Editing a minibinder against MxaD

The target was the MxaD protein from Betaproteobacteria: MNPRLHIASRAAACTLLGCLAQAALAHGPTPQKIDEQVEVAAPPAAAWALVGDFTRFATWHPGLAASTADRGNSVGSRRTLTLARGGTLTEELDERLDGEMSMSYRSGRDLDPAVLPVGSYSVRLRVLPAGSGSRIEWRARAYRADSGNEPAEGQDDEAAVTALREFIRPALAAAREQLQPR

The starting design was a 70-residue minibinder: MDDFDADLDPEDRAELIRAFVSYFKRNGIFPGLSAAELRDFFKELSDEQLLRMDYNRYEMEAFIEYILNR

The two are predicted to dock like this:
């Protein structure tokens, strides 16, 4: 073991922290939380098989015309979502844990406020047992599109929250319908 | 009015730290540090610092890439 090399690695980490502190913008807007869920009749494994596939969002989200992913369900995979109403969103997979039935992802670099009036967002989606069925939870953290202290109407906190709720609620309802027993 | 009351609840904070550790590891940022060492480093940050990194992620990512790929 080389303690001088280990110390140099820690010094590099401390230098990174200092650079991040110097490069930090004055402040970002207060993040908004969006918590949506649905209970489904299917057992957790079946629910996870549907909603836990990062590559197949369009198969259960009725507002999407298409979804493609460049690296499948691997962490770092980027998916492109084509909205039925027009425009595209990109998202990147940060974590996918089959044993936990959870995944986390975030909005891509070039989110267009005209497509979705949100500056950026991240999501944790998970499936939990609920009675004899399951609960699908979709939790987001979002930053408004207008980062100014007096954001424009339609690009403020409420617009971001509303846009994300309207984006995901139809998908959760459709997942519930697809996961009904006959 | 700038009373920062947007604490990360513990579950969200843990998820955000894991997302940063994952990003750093898969992109070779500080390759001499283990995932555990990176996690310990991020655990010392305040909620505000983590949220600033989260908000500025792509500017920060470009900066880190520039530094490490010189």

The site had two parts. Near its N-terminus the target offered a largely nonpolar helix, with A13, L16, L17 and L20 on its surface. Beyond a loop lay a sheet face bearing the basic R106, R124, R126, R139 and R141, the acidic E92, D94 and E95, and Y143. The binder's first and third helices lay against the sheet, while side chains from all three reached the target helix.

All structures and outcomes here were computed, so every verdict on binding is a prediction, not a measurement. Each trial was compared with the baseline, the best design up to that point, and edited positions are always the binder's.

Trial 1 changed L to M at position 8, which had no steady contact, and R to G at position 57, which lay against the like-charged target R106. The pair came out behind in the prediction. M8 grazed target R141, G57 lost contact, and the binder shifted. Glycine removes the repulsion, but it also gives up packing and tends to destabilize a helix, which may have been the cost.

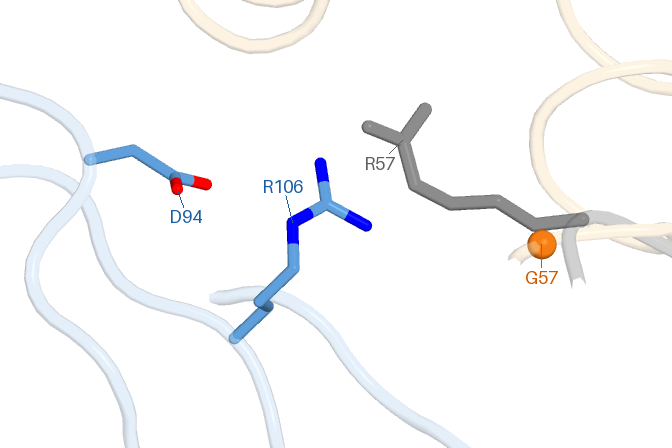
R to G at position 57 near target D94 and R106, with the old side chain gray, the new one orange and target residues blue. The close-ups each come from a single predicted structure, whose polar contacts are dashed; the text follows the consensus of the predictions, so the two can differ.

Trial 2 made R to F at position 26 and F to T at position 30. The arginine had formed salt bridges with target E92 and D94, and the phenylalanine had rested on target A12, A13 and L16. The prediction put this design behind. F26 found no steady partner, while T30 touched target A13 and L17. Lost charge pairing and a smaller nonpolar side chain could each have contributed.

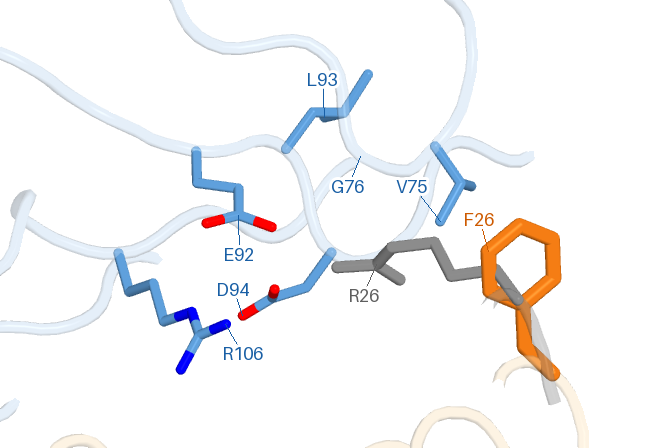
R to F at position 26, with target V75, G76, E92, D94 and R106.

Trial 3 was L to M at position 68, then without a steady target contact. The design came out level with the baseline. Methionine made no contact either, as might be expected of a conservative swap.

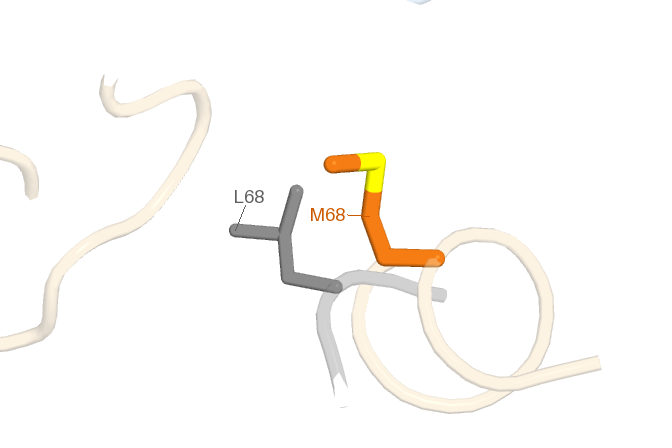
L to M at position 68, with no target residue close enough to draw.

Trial 4 made D to E at both positions 2 and 54. D2 was free of the target, whereas D54 paired with target R141 and hydrogen-bonded to Y143. This design came out ahead in the prediction and became the baseline. E2 remained free. E54 kept the old partners and added a hydrogen bond to target S122, and in the shifted pose binder D12 reached target R124. The extra methylene probably let the carboxylate fit this polar cluster better, though the edit was not tested alone.

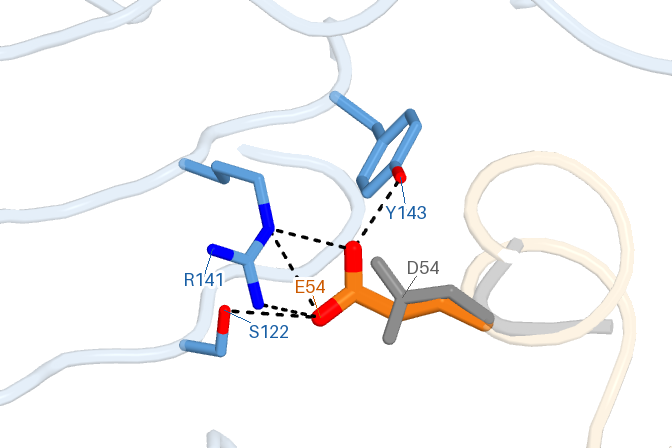
D to E at position 54, with target S122, R141 and Y143.

Trial 5 combined A to E at position 19, which touched target D94, with R to K at position 52, which packed on target A24 and L25 and hydrogen-bonded to the backbone of G28 and P29. The prediction was essentially unchanged. K52 held on to target A24 and G28. E19 put like charges together at target D94, perhaps offset by a new salt bridge from binder E15 to target R124.

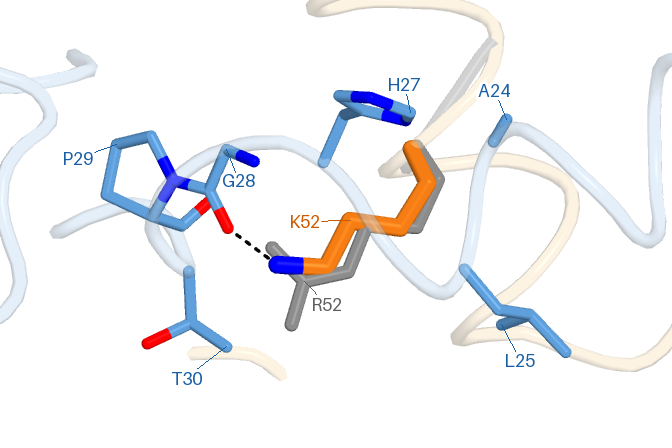
R to K at position 52, with target A24, L25, G28 and P29.

Trial 6 made D to W at position 12, which had paired with target R124 and R139, and R to Q at position 52, on the same target loop as before. It fell behind in the prediction. W12 lay against target P31 and R141, Q52 only brushed the loop, and the pose moved. An indole cannot supply the charge those arginines had been pairing with, so I suspect position 12, though Q52 may have contributed.

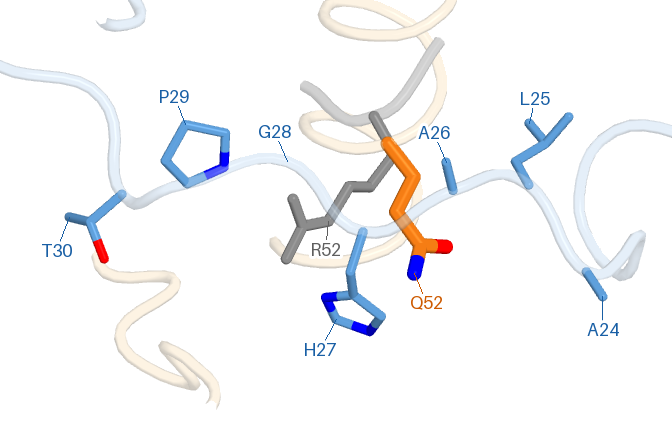
R to Q at position 52, with target residues A24 to T30.

Trial 7 brought D to N at position 5, L to R at position 16 and F to M at position 41. The first had no steady contact, the second grazed target R141, and the third covered target L17 and G18. The result came out far behind in the prediction. N5 stayed free, M41 lay on target A13, C14 and L17, and R16 pressed against target R141 in a shifted pose. Adding positive charge beside that arginine seems the likeliest problem.

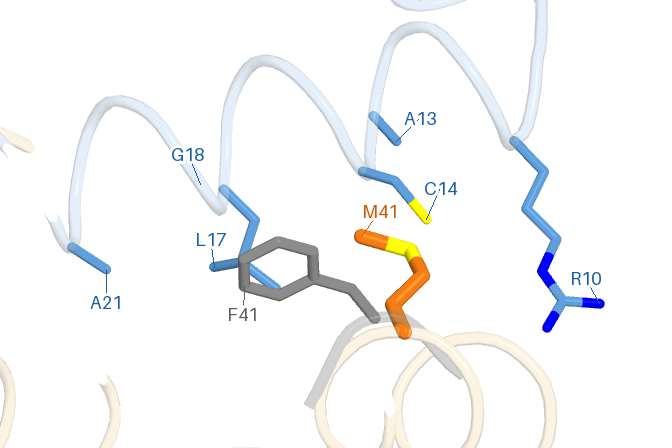
F to M at position 41, with target A13, C14, L17 and G18.

Trial 8 was R to Y at position 57 alone, where the arginine still faced target R106. The prediction placed it ahead, and it became the baseline. Y57 packed on target R106, binder E54 gained a salt bridge to that same residue, and binder Y58 hydrogen-bonded to target E92. Tyrosine presumably removed the repulsion while keeping the packing that glycine had lacked, since an aromatic ring sits well against a guanidinium group.

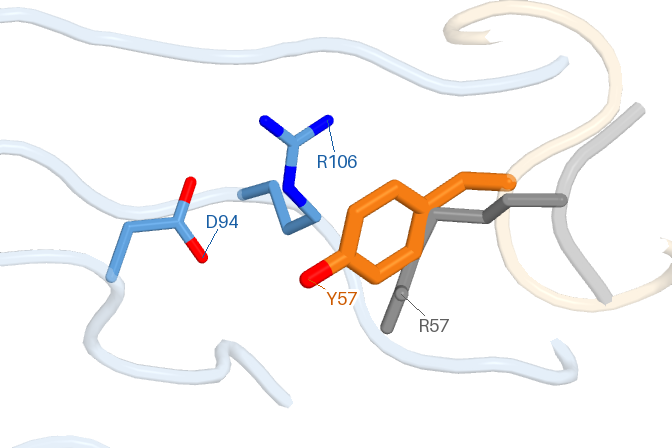
R to Y at position 57, with target D94 and R106.

Trial 9 made E to M at position 2, still off the target, and E to Y at position 37, which had paired with target R10. Predicted binding stayed about the same. M2 touched nothing steadily, and Y37 settled on target C14. Either the new packing compensated or the salt bridge had been worth little.

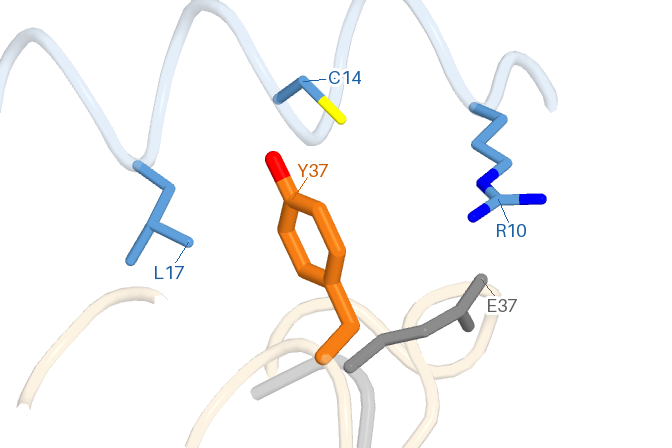
E to Y at position 37, with target R10, C14 and L17.

Trial 10 changed D to T at position 9, F to E at position 24 and E to R at position 54. D9 had paired with target R139, F24 had packed on target L17, and E54 had engaged target R106, S122, R141 and Y143. The design landed far behind in the prediction, with no reliable placement from which to read contacts. Each edit was chemically suspect: one removed an acid from an arginine, one charged a nonpolar contact, and one reversed a charge between target arginines.

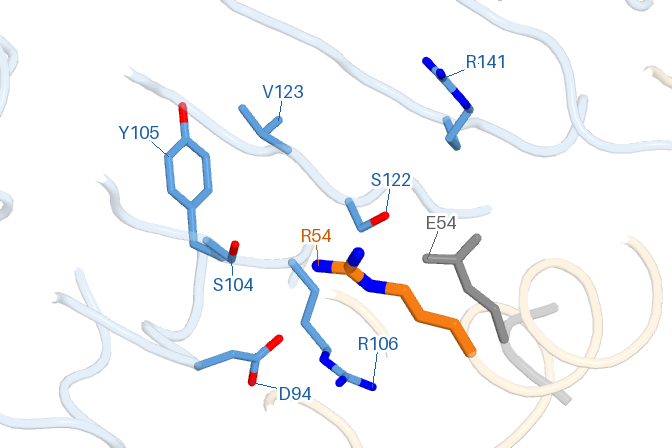
E to R at position 54, with target R106, S122 and R141.

Trial 11 made A to I at position 19, F to I at position 41 and F to T at position 63. The old residues touched, respectively, target D94, the L17 and G18 pair, and L20. Together the edits came out ahead in the prediction, and all were carried forward. I19 and T63 kept the same partners, I41 lay on target R10, A13 and C14, and binder P31 and Q49 picked up target L5 and A21. Smaller side chains at 41 and 63 may have let the target helix seat better, but no edit can be credited separately.

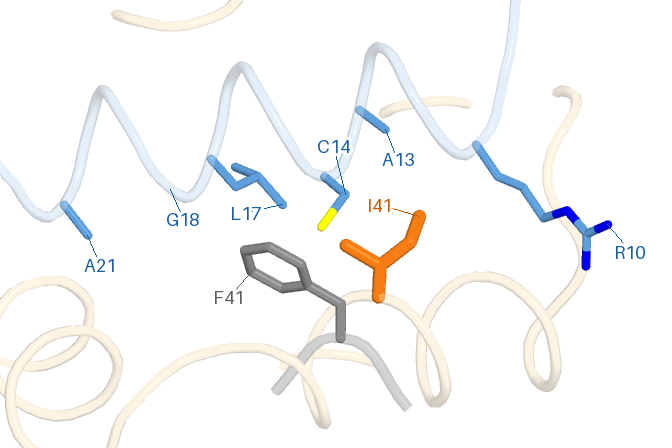
F to I at position 41, with target R10, A13, C14 and L17.

Trial 12 was A to E at position 62, which had no steady contact. The prediction hardly moved. The glutamate found no lasting partner either, despite having target R109 nearby.

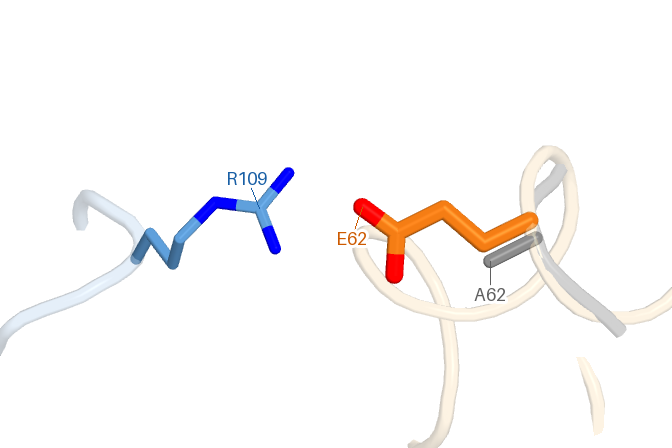
A to E at position 62, with target R109.

Trial 13 made E to M at position 37, now resting on target R10, and E to A at position 44, resting on target C14. It drew level with the baseline. M37 skimmed target R10 and A44 lost contact, suggesting that neither glutamate contributed much.

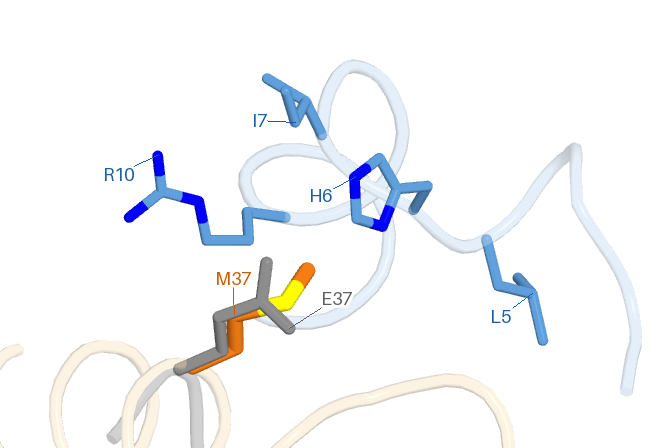
E to M at position 37, with target L5, H6, I7 and R10.

Trial 14 changed Q to A at position 49, which touched target A21, and E to I at position 54, still engaged with target R106, S122, R141 and Y143. The prediction left this pair far behind. A49 just reached target L25, and I54 just reached target S122. Isoleucine can form neither the salt bridges nor the side-chain hydrogen bonds of glutamate, which probably explains most of the drop.

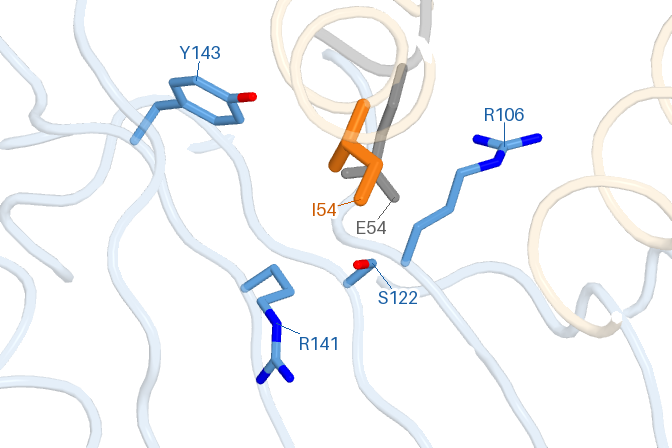
E to I at position 54, with target R106, S122, R141 and Y143.

Trial 15 made D to M at position 12, E to R at position 15 and R to E at position 26. D12 had paired with target R124 and R139, E15 with target R124 while hydrogen-bonding to S104, and R26 with target E92. This design came out far behind in the prediction and could not be placed with confidence. Neutralizing one charge and reversing the others probably undid the match with the sheet.

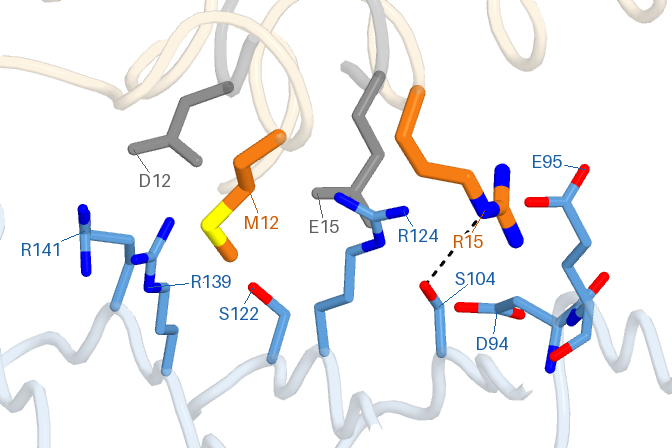
E to R at position 15 and D to M at position 12, with target E95, S104, R124 and R139.

Trial 16 combined D to E at position 5, D to N at position 9 and L to Y at position 45. D5 had grazed target K33, D9 had paired with target R139, and L45 had grazed target G18. The combination finished behind in the prediction. E5 brushed target T30, and Y45 gained packing on target L17 and A21 and a hydrogen bond to the L17 backbone. But N9 lost contact, and binder D12 also let go of target R139, a loss that plausibly outweighed the gains.

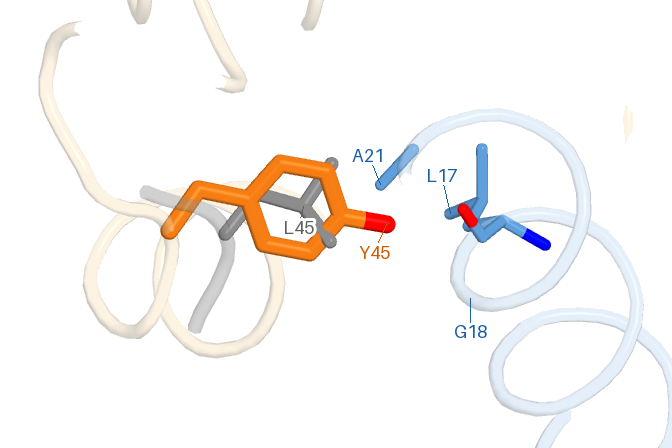
L to Y at position 45, with target L17, G18 and A21.

Trial 17 was R to M at position 52, which hydrogen-bonded to the backbone of target A26, G28 and P29. The prediction showed no real difference. M52 packed on target H27 instead, so those hydrogen bonds appeared replaceable, which also supports suspecting position 12 in trial 6.

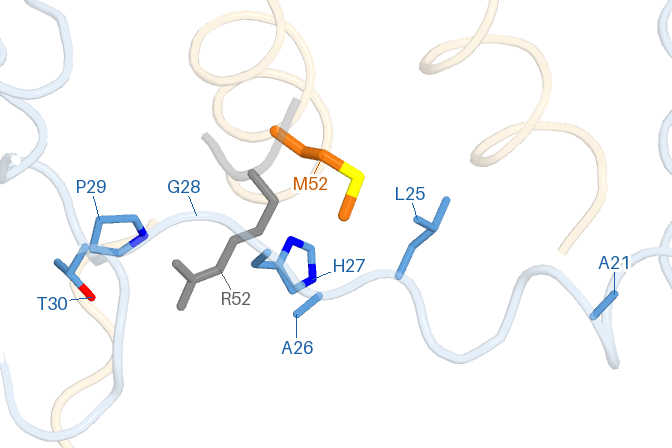
R to M at position 52, with target A26, H27, G28 and P29.

Trial 18 made L to R at position 68, which by now packed on target L5 and L16. It came out behind in the prediction. R68 had no steady contact, and binder F30 and P31 lost target I7 and L5, respectively. A charged side chain probably disrupted the small nonpolar cluster around the target's N-terminus.

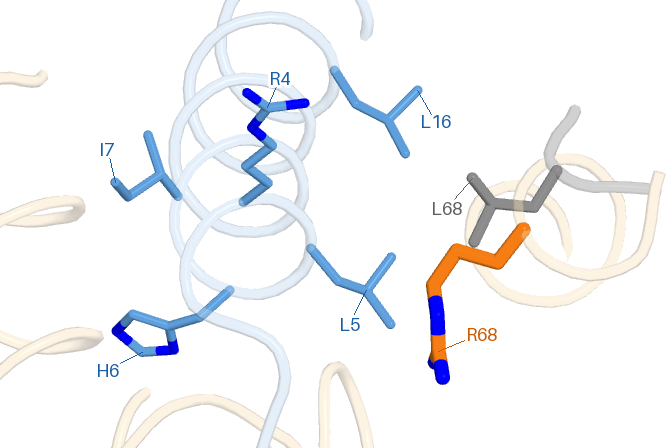
L to R at position 68, with target R4, L5, I7 and L16.

The best design was that of trial 11, with E2, I19, I41, E54, Y57 and T63. It came out far ahead of the start in the prediction, with a confidently modelled interface: MEDFDADLDPEDRAELIRIFVSYFKRNGIFPGLSAAELRDIFKELSDEQLLRMEYNYYEMEATIEYILNR

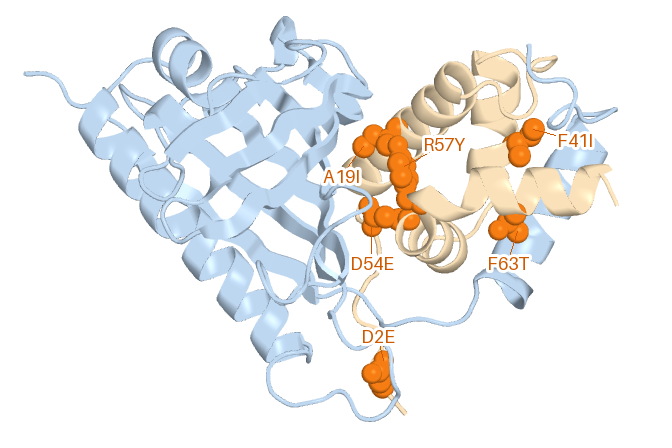
The final complex, with the target pale blue, the binder pale orange and side chains that differ from the start as orange spheres.

On the sheet, the predictions favored charge complementarity. Glutamate at binder position 54 suited target R106, S122, R141 and Y143, and tyrosine at 57 suited target R106, the only gain traced to a single edit. Acids at binder positions 9, 12 and 15 matched target R124 and R139, and arginine at 26 matched target E92. Designs that neutralized or reversed these charges fell behind, although always alongside other edits.

Against the target's helix and N-terminus, the predictions favored nonpolar side chains, as with binder F24, F30, I41 and L68, with room for smaller residues at 41 and 63. Binder positions 2, 37, 44, 52 and 62 tolerated change. The things to avoid were positive charge facing the target's arginines, glycine in place of helical packing, and charged side chains against its leucines.